The starting design is a nanobody modelled against a DUF2622 domain-containing protein from Pseudomonadota, which it meets with its CDR2 loop and the neighbouring framework.

Target sequence: MANFTVRVELHNASSNDYENLHERMEAADFSRTITTTSGEVYHLPNAEYSYSGNKTIEYVRDLARDTAKRVKPNPAILVTKSDGTRRWSGLDED

Starting design: EVQLVESGGGVVQPGGSLRLSCVASRITYRLKTMAWYRQTPGNQRDWLATILLDGDTYYADSVKGRFTVSRDNAKNTVYLQMNSLRPEDTALYYCRDSEHQYWGQGTLVTVSS

Predicted structure:
Amino acid sequence: MANFTVRVELHNASSNDYENLHERMEAADFSRTITTTSGEVYHLPNAEYSYSGNKTIEYVRDLARDTAKRVKPNPAILVTKSDGTRRWSGLDED
Amino acid sequence: EVQLVESGGGVVQPGGSLRLSCVASRITYRLKTMAWYRQTPGNQRDWLATILLDGDTYYADSVKGRFTVSRDNAKNTVYLQMNSLRPEDTALYYCRDSEHQYWGQGTLVTVSS
């Protein structure tokens, strides 16, 4: 079981394109939120997503890229595999 | 409250096909974005496919080309057509309302010779 943080940048995109991106990423098994061990749920920064599963980092990258391409061509994708818990400040609680 | 009801599971030989169905327990609850998952004992649920209200679809790599998710909005029903079934597809299959995190009870699919 691994957690991945995914950053997506769309080029030449409107705010509507980013709303479309959020919907499609969630449809493809990504989440806009993270959940603490105590069950609190927080929203990730815009165009950042979490993926949890027993998958390779390449699988997660390819799924994210293929999903974002439905919105705009040539999206920029960065995937980071968590080595442990993540830390944050200033996120909105769900 | 709202329960999702999966049906269509059963025992099938390798290479066979099954079609699963998902409906809401309340006739007034309209299905929106819906997803299929499966689970084997001791493991987390694995995402398989998602279908949006407009009919657009997303698939996990492990089932792409073999499974097809579809919907009939007039019947308020979502389907999973499973072809070329393999023993590793044996699992409890769930549909899920992605917006409200509602889950069904699951329908068992067993693929065995």
């Amino acid at each position: 079981m691994a957690n991945f943080t995914v950053r997506v940048e769309l080029h030449n995109a409107s705010s509507n394109d980013y709303e479309n991106l959020h919907e499609r990423m969630e449809a493809a098994d990504f989440s806009r939120t993270i959940t603490t061990t105590s069950g609190e749920v927080y929203h990730l920064p815009n165009a950042e997503y979490s993926y949890s599963g027993n998958k390779t980092i390449e699988y997660v990258r390819d799924l994210a890229r293929d999903t974002a391409k439905r919105v705009k061509p040539n999206p920029a994708i960065l995937v980071t595999k968590s080595d442990g818990t993540r830390r944050w400040s200033g996120l909105d609680e769900d | 409250e709202v329960q999702l009801v999966e049906s269509g599971g059963g025992v099938v030989q390798p290479g066979g096909s099954l079609r699963l169905s998902c409906v809401a327990s309340r006739i007034t609850y309209r299905l929106k974005t819906m997803a299929w998952y499966r689970q084997t004992p001791g493991n987390q649920r694995d995402w398989l496919a998602t279908i949006l209200l407009d009919g657009d679809t997303y698939y996990a790599d492990s089932v792409k080309g073999r499974f097809t998710v579809s919907r009939d909005n007039a019947k308020n029903t979502v389907y999973l057509q499973m072809n070329s079934l393999r023993p590793e597809d044996t699992a409890l299959y769930y549909c899920r309302d992605s917006e409200h995190q509602y889950w069904g009870q699951g329908t068992l699919v067993t693929v065995s010779s």

Residues are numbered sequentially along each chain, without an antibody numbering scheme. All structures and binding effects described here are inferred by computation, and none has been observed experimentally.

CDR2 lies across the target helix bearing Glu23, Arg24, Ala27 and Ala28, and reaches Arg70 on another helix. Binder Asp56 forms salt bridges with both arginines, while binder Tyr58 hydrogen-bonds to Arg24 and rests against the arginines and alanines. Binder Thr50 touches Ala27 and hydrogen-bonds to its backbone, Leu52 leans on Glu23, and the backbone of Thr57 bonds to Arg70. In the framework, Tyr37 hydrogen-bonds to target Asp29, Trp47 covers target Ala28, Asp29 and Leu63, and Gln44 and Asp61 touch target Met1 and Tyr59, respectively. Each trial is compared with the parent sequence, meaning the best design up to that point.

Trial 1 pairs T50V with T57S in CDR2 and is predicted to diminish binding sharply. Valine keeps the shape of binder Thr50 but lacks a hydroxyl to offer the backbone of target Ala27. Serine could in principle preserve the backbone bond from position 57 to target Arg70. The variant has no reliable placement, so neither change can be singled out, and both are discarded.

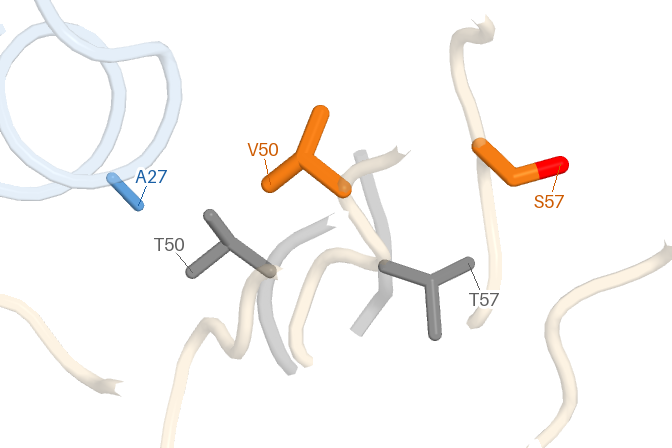
T50V and T57S beside target Ala27, with old side chains in gray, new ones in orange and target residues in blue. In every panel, a dashed line is a polar contact in that particular model; the description keeps to bonds found in a majority of the models.

In trial 2, the CDR2 swaps T50S, L52K and Y58E are predicted to be strongly deleterious. Lysine near target Glu23 and glutamate near the target arginines look complementary in charge, yet no dependable complex emerges. Giving up the nonpolar surfaces of binder Leu52 and Tyr58 may cost more than flexible charged side chains return.

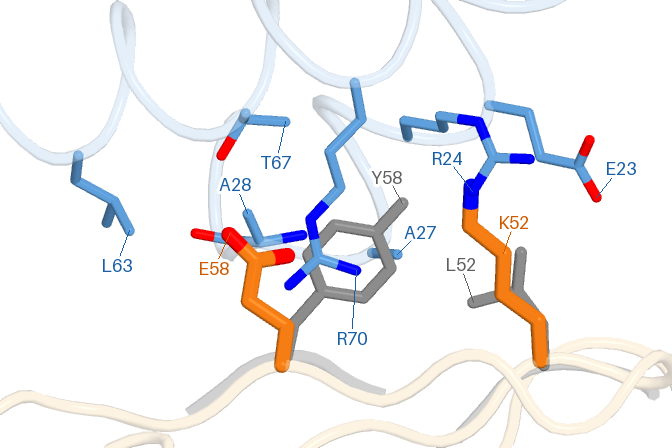
Y58E and L52K laid onto the parent pose near target Glu23, Arg24 and Arg70.

Trial 3 combines D54S and D56T in CDR2 with H100R in CDR3, and is predicted to diminish binding greatly. Binder Asp54 and His100 have no persistent contacts, whereas Asp56 pairs with target Arg24 and Arg70. Removing negative charge beside these arginines is a plausible reason that the binder's position becomes uncertain.

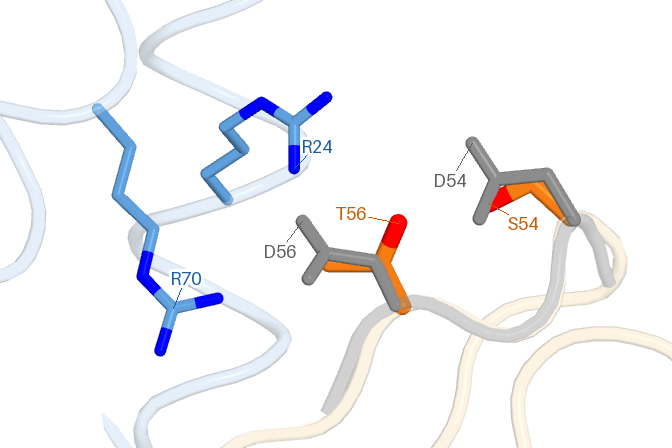
D56T and D54S laid onto the parent pose near target Arg24 and Arg70.

L52I, D56E and Y58K, in trial 4, are together predicted to be highly deleterious. The first two preserve chemical character but alter branching or reach, while the third puts a positive charge where the binder's tyrosine lay against target Arg24 and Arg70. Repulsion could contribute, although no trustworthy pose is available to show it.

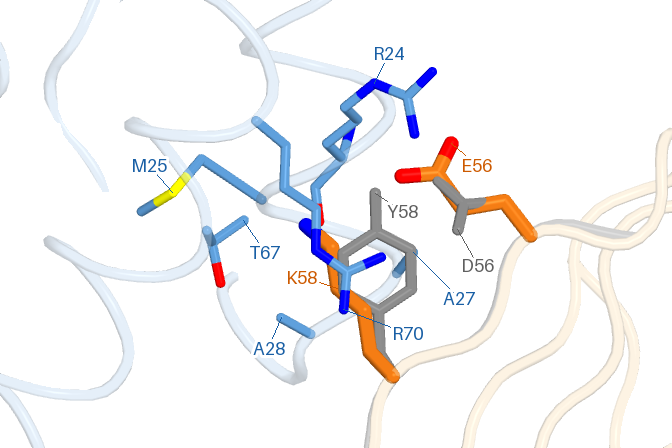
Y58K and D56E laid onto the parent pose near target Arg24, Ala27 and Arg70.

Trial 5 introduces L52W and T57V, which are predicted to diminish binding severely. Tryptophan needs much more room than the leucine resting on target Glu23, and valine removes a hydroxyl beside the backbone link to target Arg70. Crowding or a distorted CDR2 might explain why the model cannot place this variant convincingly.

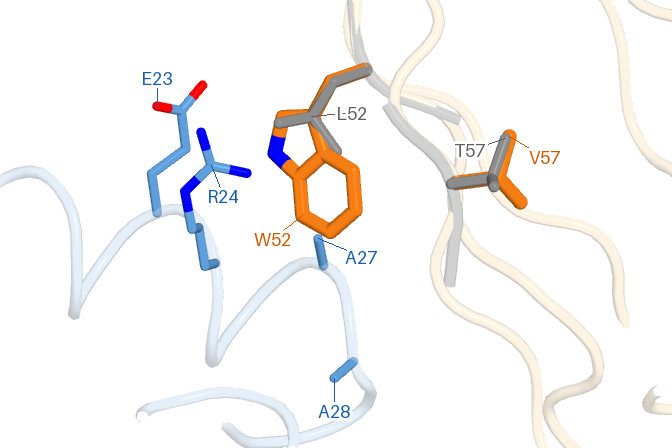
L52W and T57V laid onto the parent pose near target Glu23, Arg24 and Ala27.

For trial 6, D56T and Y58F in CDR2 with S98P in CDR3 are predicted to be strongly deleterious. Binder Ser98 has no lasting contact, but the other swaps remove the carboxylate that pairs with the target arginines and the hydroxyl available to Arg24. No clear pose results, as in the earlier trial containing D56T.

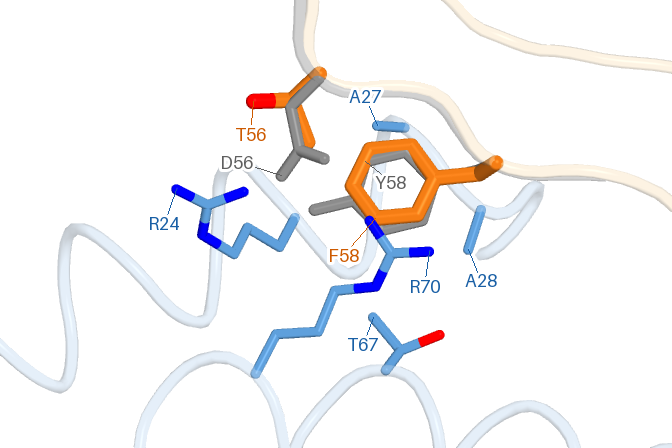
Y58F and D56T laid onto the parent pose near target Arg24, Ala27 and Arg70.

Trial 7 makes the swaps L52M and Y58D and is predicted to diminish binding markedly. Methionine offers target Glu23 a more flexible neighbour, and aspartate suits the arginines in charge but cannot cover target Ala27 and Ala28 as the ring does. In this sequence background, the pair yields no credible complex.

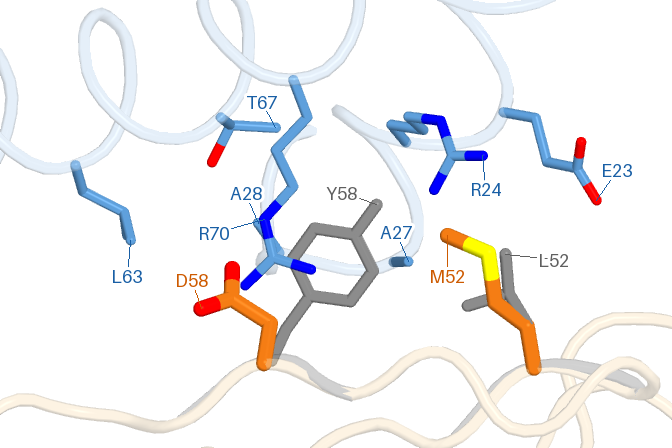
Y58D and L52M laid onto the parent pose near target Glu23, Arg24, Ala27 and Arg70.

The combination of T50H, D56E and Y58D in trial 8 is predicted to be very deleterious. It puts a bulky ring beside target Ala27, lengthens the acid serving Arg24 and Arg70, and removes the tyrosine's packing surface. The pose is unresolved, suggesting that extra negative charge is not enough here.

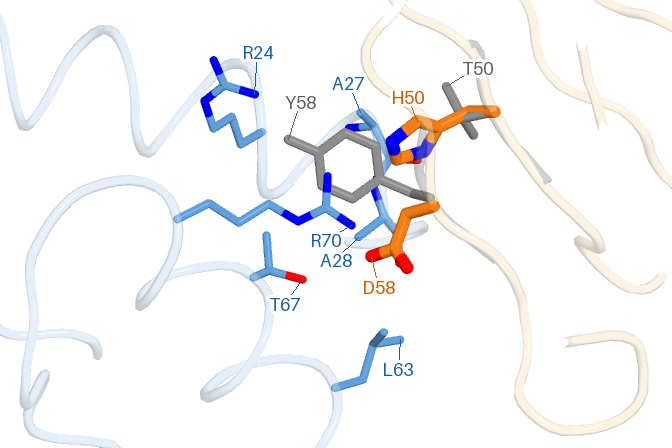
Y58D and T50H laid onto the parent pose near target Arg24, Ala27 and Arg70.

Trial 9, with T50I, T57R and Y58E, is predicted to diminish binding substantially. Isoleucine cannot hydrogen-bond through its side chain to target Ala27, arginine adds positive charge near target Arg70, and glutamate replaces the aromatic contact. Any of these could underlie the lack of a settled pose. The starting design remains the parent sequence.

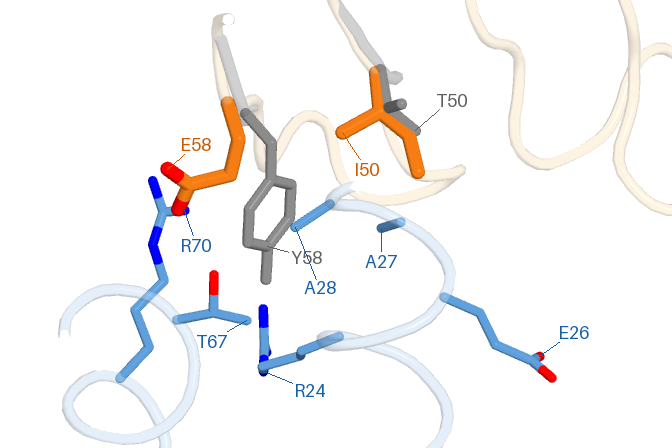
Y58E and T50I laid onto the parent pose near target Arg24, Ala27 and Arg70.

In trial 10, T33A in CDR1, Y58F in CDR2 and S98P in CDR3 are predicted to boost binding greatly. Binder Phe58 still lies against target Arg24, Ala27 and Arg70, though the hydrogen bond to Arg24 and the contact with Ala28 disappear. Binder Asp54 gains a salt bridge with Arg24, and Leu52 now reaches Ala27.

Positions 33 and 98 make no steady contact before or after, so the contacts explain the gain only partly. A smaller residue and a rigid proline may help the loops settle. Trial 6 also carried Y58F and S98P, which points to Ala33, the retained Asp56 or both as making the difference. This variant becomes the parent sequence.

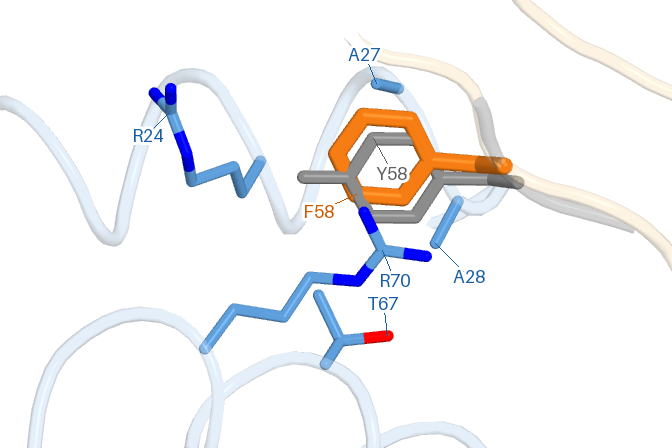
Y58F beside target Arg24, Ala27, Ala28 and Arg70.

Trial 11 applies L52M and F58D and is predicted to be beneficial. The binder shifts on the target: Met52 keeps contact with Glu23 and Arg24 but leaves Ala27, and Asp58 touches only Arg70. Binder Ala33 now sits against target Glu23 and hydrogen-bonds to it through the backbone. In the framework, Tyr37 gains a bond to the backbone of target Ala27 and loses its original bond to Asp29, while Gln44 leaves target Met1 and Trp47 leaves Asp29.

Met52 and Asp58 fared badly in trial 7, so their predicted benefit evidently depends on Ala33, Pro98 or both. Removing the ring may permit a new seating that those residues support. Both swaps are carried into the parent sequence.

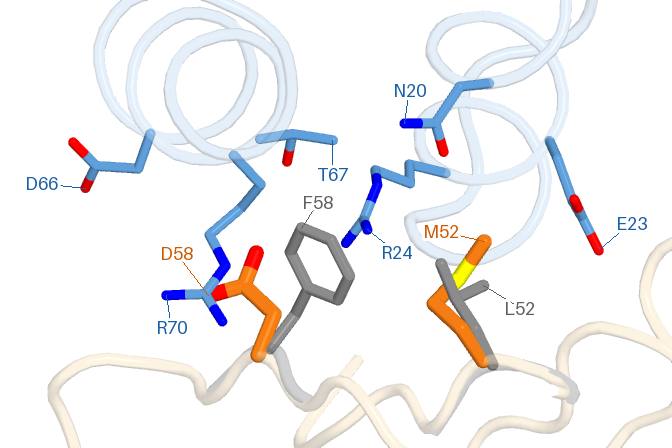
F58D and L52M, with the old binder laid onto the new pose, near target Glu23, Arg24 and Arg70.

Trial 12 brings together A35T in CDR1 with M52H and D58W, and is predicted to be severely deleterious. Binder Ala35 only grazes target Ala27, Met52 lies along Glu23 and Arg24, and Asp58 meets Arg70. Branched or ring-shaped replacements may crowd these sites, though the model gives no firm arrangement to inspect.

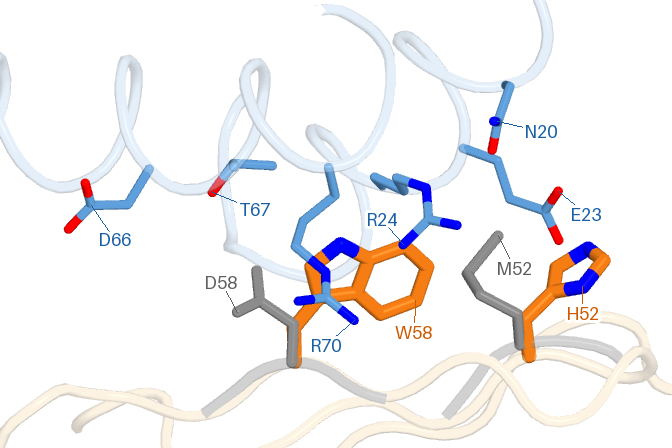
D58W and M52H laid onto the parent pose near target Glu23, Arg24 and Arg70.

K32D and A33S in CDR1, joined by D56M in trial 13, are predicted to diminish binding steeply. An acid replaces the lysine that brushes target Glu23, the adjoining alanine becomes polar, and methionine cannot sustain the salt bridges to target Arg24 and Arg70. Poorer charge matching on both sides may be why no reliable pose forms.

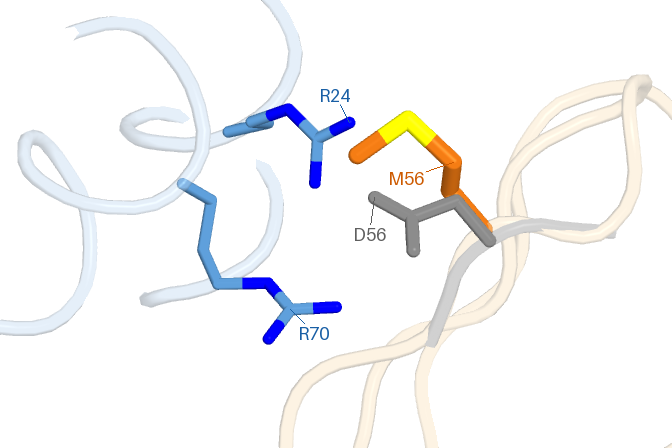
D56M laid onto the parent pose near target Arg24 and Arg70.

Trial 14 restores earlier residues through A33T and D58F, and is predicted to be strongly deleterious. Binder Phe58 regains target Arg24 and Ala27, but Thr33 loses hold of Glu23. The pose shifts, and binder Tyr37, Gln44 and Trp47 resume their starting contacts with target Asp29 and Met1. Broader packing at position 58 apparently does not compensate for leaving the newer arrangement.

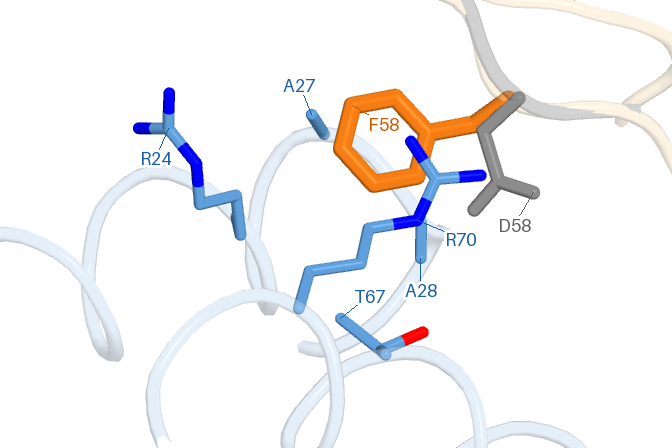
D58F, with the old binder laid onto the new pose, near target Arg24, Ala27 and Arg70.

In trial 15, D56E and D58N are predicted to diminish binding drastically. One swap lengthens the acid that bridges target Arg24 and Arg70, and the other neutralizes the acid beside Arg70. That such modest changes leave the pose undetermined suggests that reach, charge or both matter here.

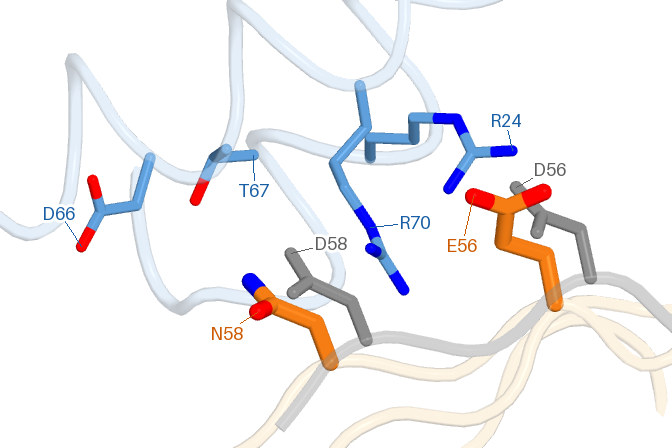
D56E and D58N beside target Arg24, Asp66 and Arg70.

Trial 16 combines A33T and M52L with Q101R in CDR3 and is predicted to be deleterious. Binder Thr33 touches and hydrogen-bonds to target Glu23, but the backbone bond made by alanine is gone. Leu52 keeps methionine's partners, and Asp58 gains salt bridges with target Arg24 and Arg70. Binder Arg101 turns glutamine's hydrogen bond to target Glu26 into a salt bridge and also bonds to the target's own Thr33. Meanwhile, binder Arg96 loses its salt bridge to Glu26, possibly through competition.

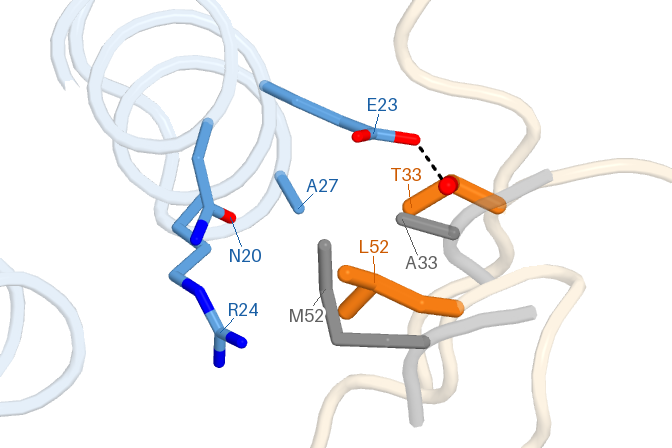
M52L and A33T beside target Asn20, Glu23, Arg24 and Ala27.

A33T and M52L alone, in trial 17, are predicted to diminish binding heavily. Binder Thr33 again bonds to target Glu23 without the backbone link, and Leu52 now touches only Arg24. Asp58 gains the same salt bridges, so added ion pairs do not ensure a better prediction. The loss may instead reflect a poorer fit around Glu23. Comparison with trial 16 suggests that Q101R softens it, but neither variant is kept.

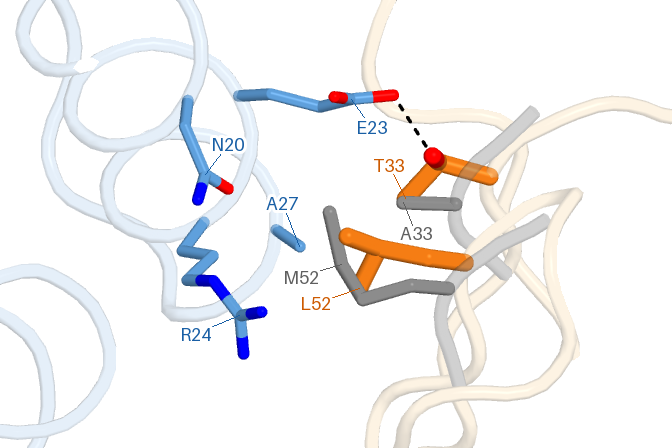
M52L and A33T near target Glu23 and Arg24, with Asn20 and Ala27 also drawn.

Trial 18 makes the CDR2 swaps T50V, D56F and D58S, which are predicted to be highly deleterious. Binder Thr50 only packs against target Ala27 in this parent sequence, a role valine might fill. The other swaps strip negative charge from beside target Arg24 and Arg70, a likely contributor to the absence of a convincing complex.

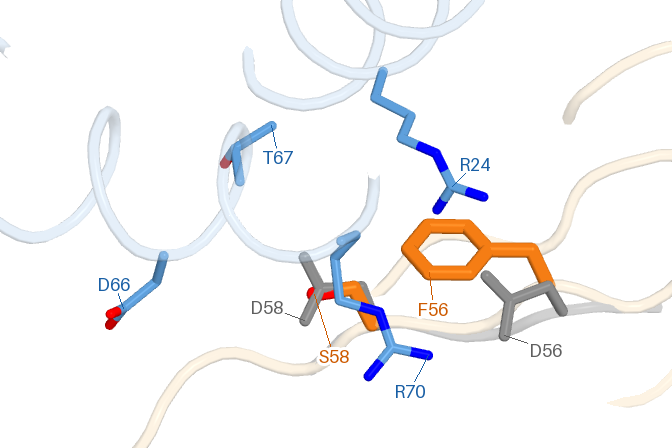
D56F and D58S laid onto the parent pose near target Arg24, Asp66 and Arg70.

In trial 19, K32N in CDR1 with R96K and P98K in CDR3 is predicted to diminish binding sharply. Binder Lys32 barely reaches target Glu23, but Arg96 forms salt bridges with Glu26 and Asp29 and bonds to the Glu26 backbone, while Pro98 rests on Glu26 and Ala27. Lysines suit this acidic patch in charge, yet lack arginine's broad hydrogen-bonding group and proline's rigidity, which may explain the uncertain placement.

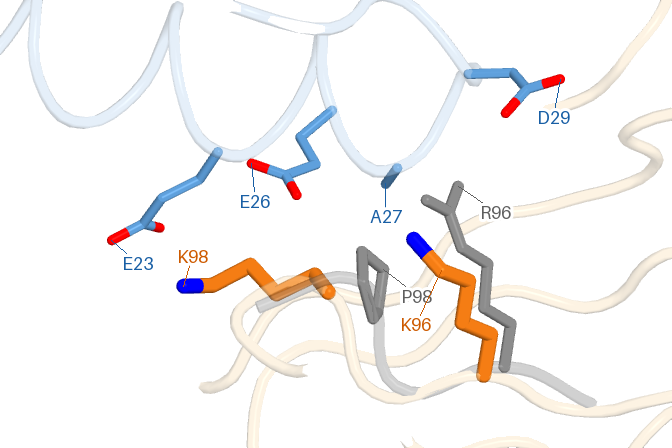
P98K and R96K beside target Glu23, Glu26, Ala27 and Asp29.

The best design overall comes from trial 11 and differs from the start by T33A, L52M, Y58D and S98P. It is predicted to bind far better than the starting design, with a confidently modelled interface.

Final design: EVQLVESGGGVVQPGGSLRLSCVASRITYRLKAMAWYRQTPGNQRDWLATIMLDGDTDYADSVKGRFTVSRDNAKNTVYLQMNSLRPEDTALYYCRDPEHQYWGQGTLVTVSS

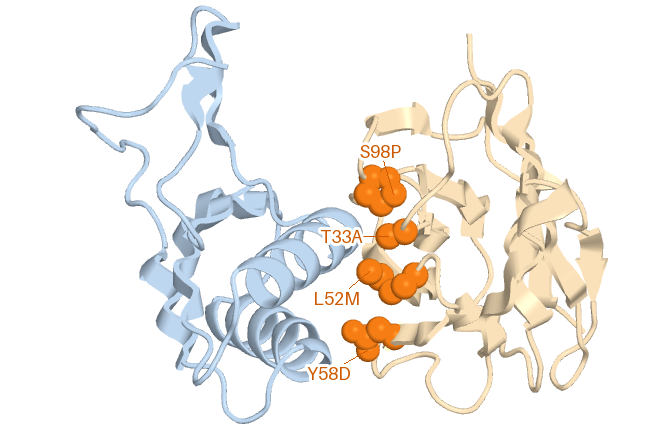
The whole final complex, with the target in pale blue, the binder in pale orange and side chains that differ from the start as orange spheres.

For this target, the predictions favor a binder that fits closely along the helix from Glu23 to Ala28 and matches the charges on either side. Target Arg24 and Arg70 call for a short acid at binder position 56, with the backbone of Thr57 and the side chain of Asp58 also meeting Arg70. Target Glu26 and Asp29 are served by binder Arg96, with Gln101 adding a hydrogen bond to Glu26. Around target Glu23 and Ala27, the preferred binder residues are a small Ala33, a flexible Met52, a compact Thr50 and a rigid Pro98.

The framework also carries the modelled interface. Binder Tyr37 bonds to the backbone of target Ala27 and Asp29, Trp47 covers Ala28 and Leu63, Gln44 engages Tyr51 and Gly53 to Lys55, and Asp46 pairs with Lys55. Binder Asp61 remains near the like-charged target Asp66, an untested potential weakness.

The predictions argue against replacing binder Asp56 or Thr50, adding rings at position 52, enlarging Ala33, or placing positive charge near the target arginines. Because every trial combines swaps, these preferences are inferences that depend on context: Met52 and Asp58 are favored only once Ala33 and Pro98 are present.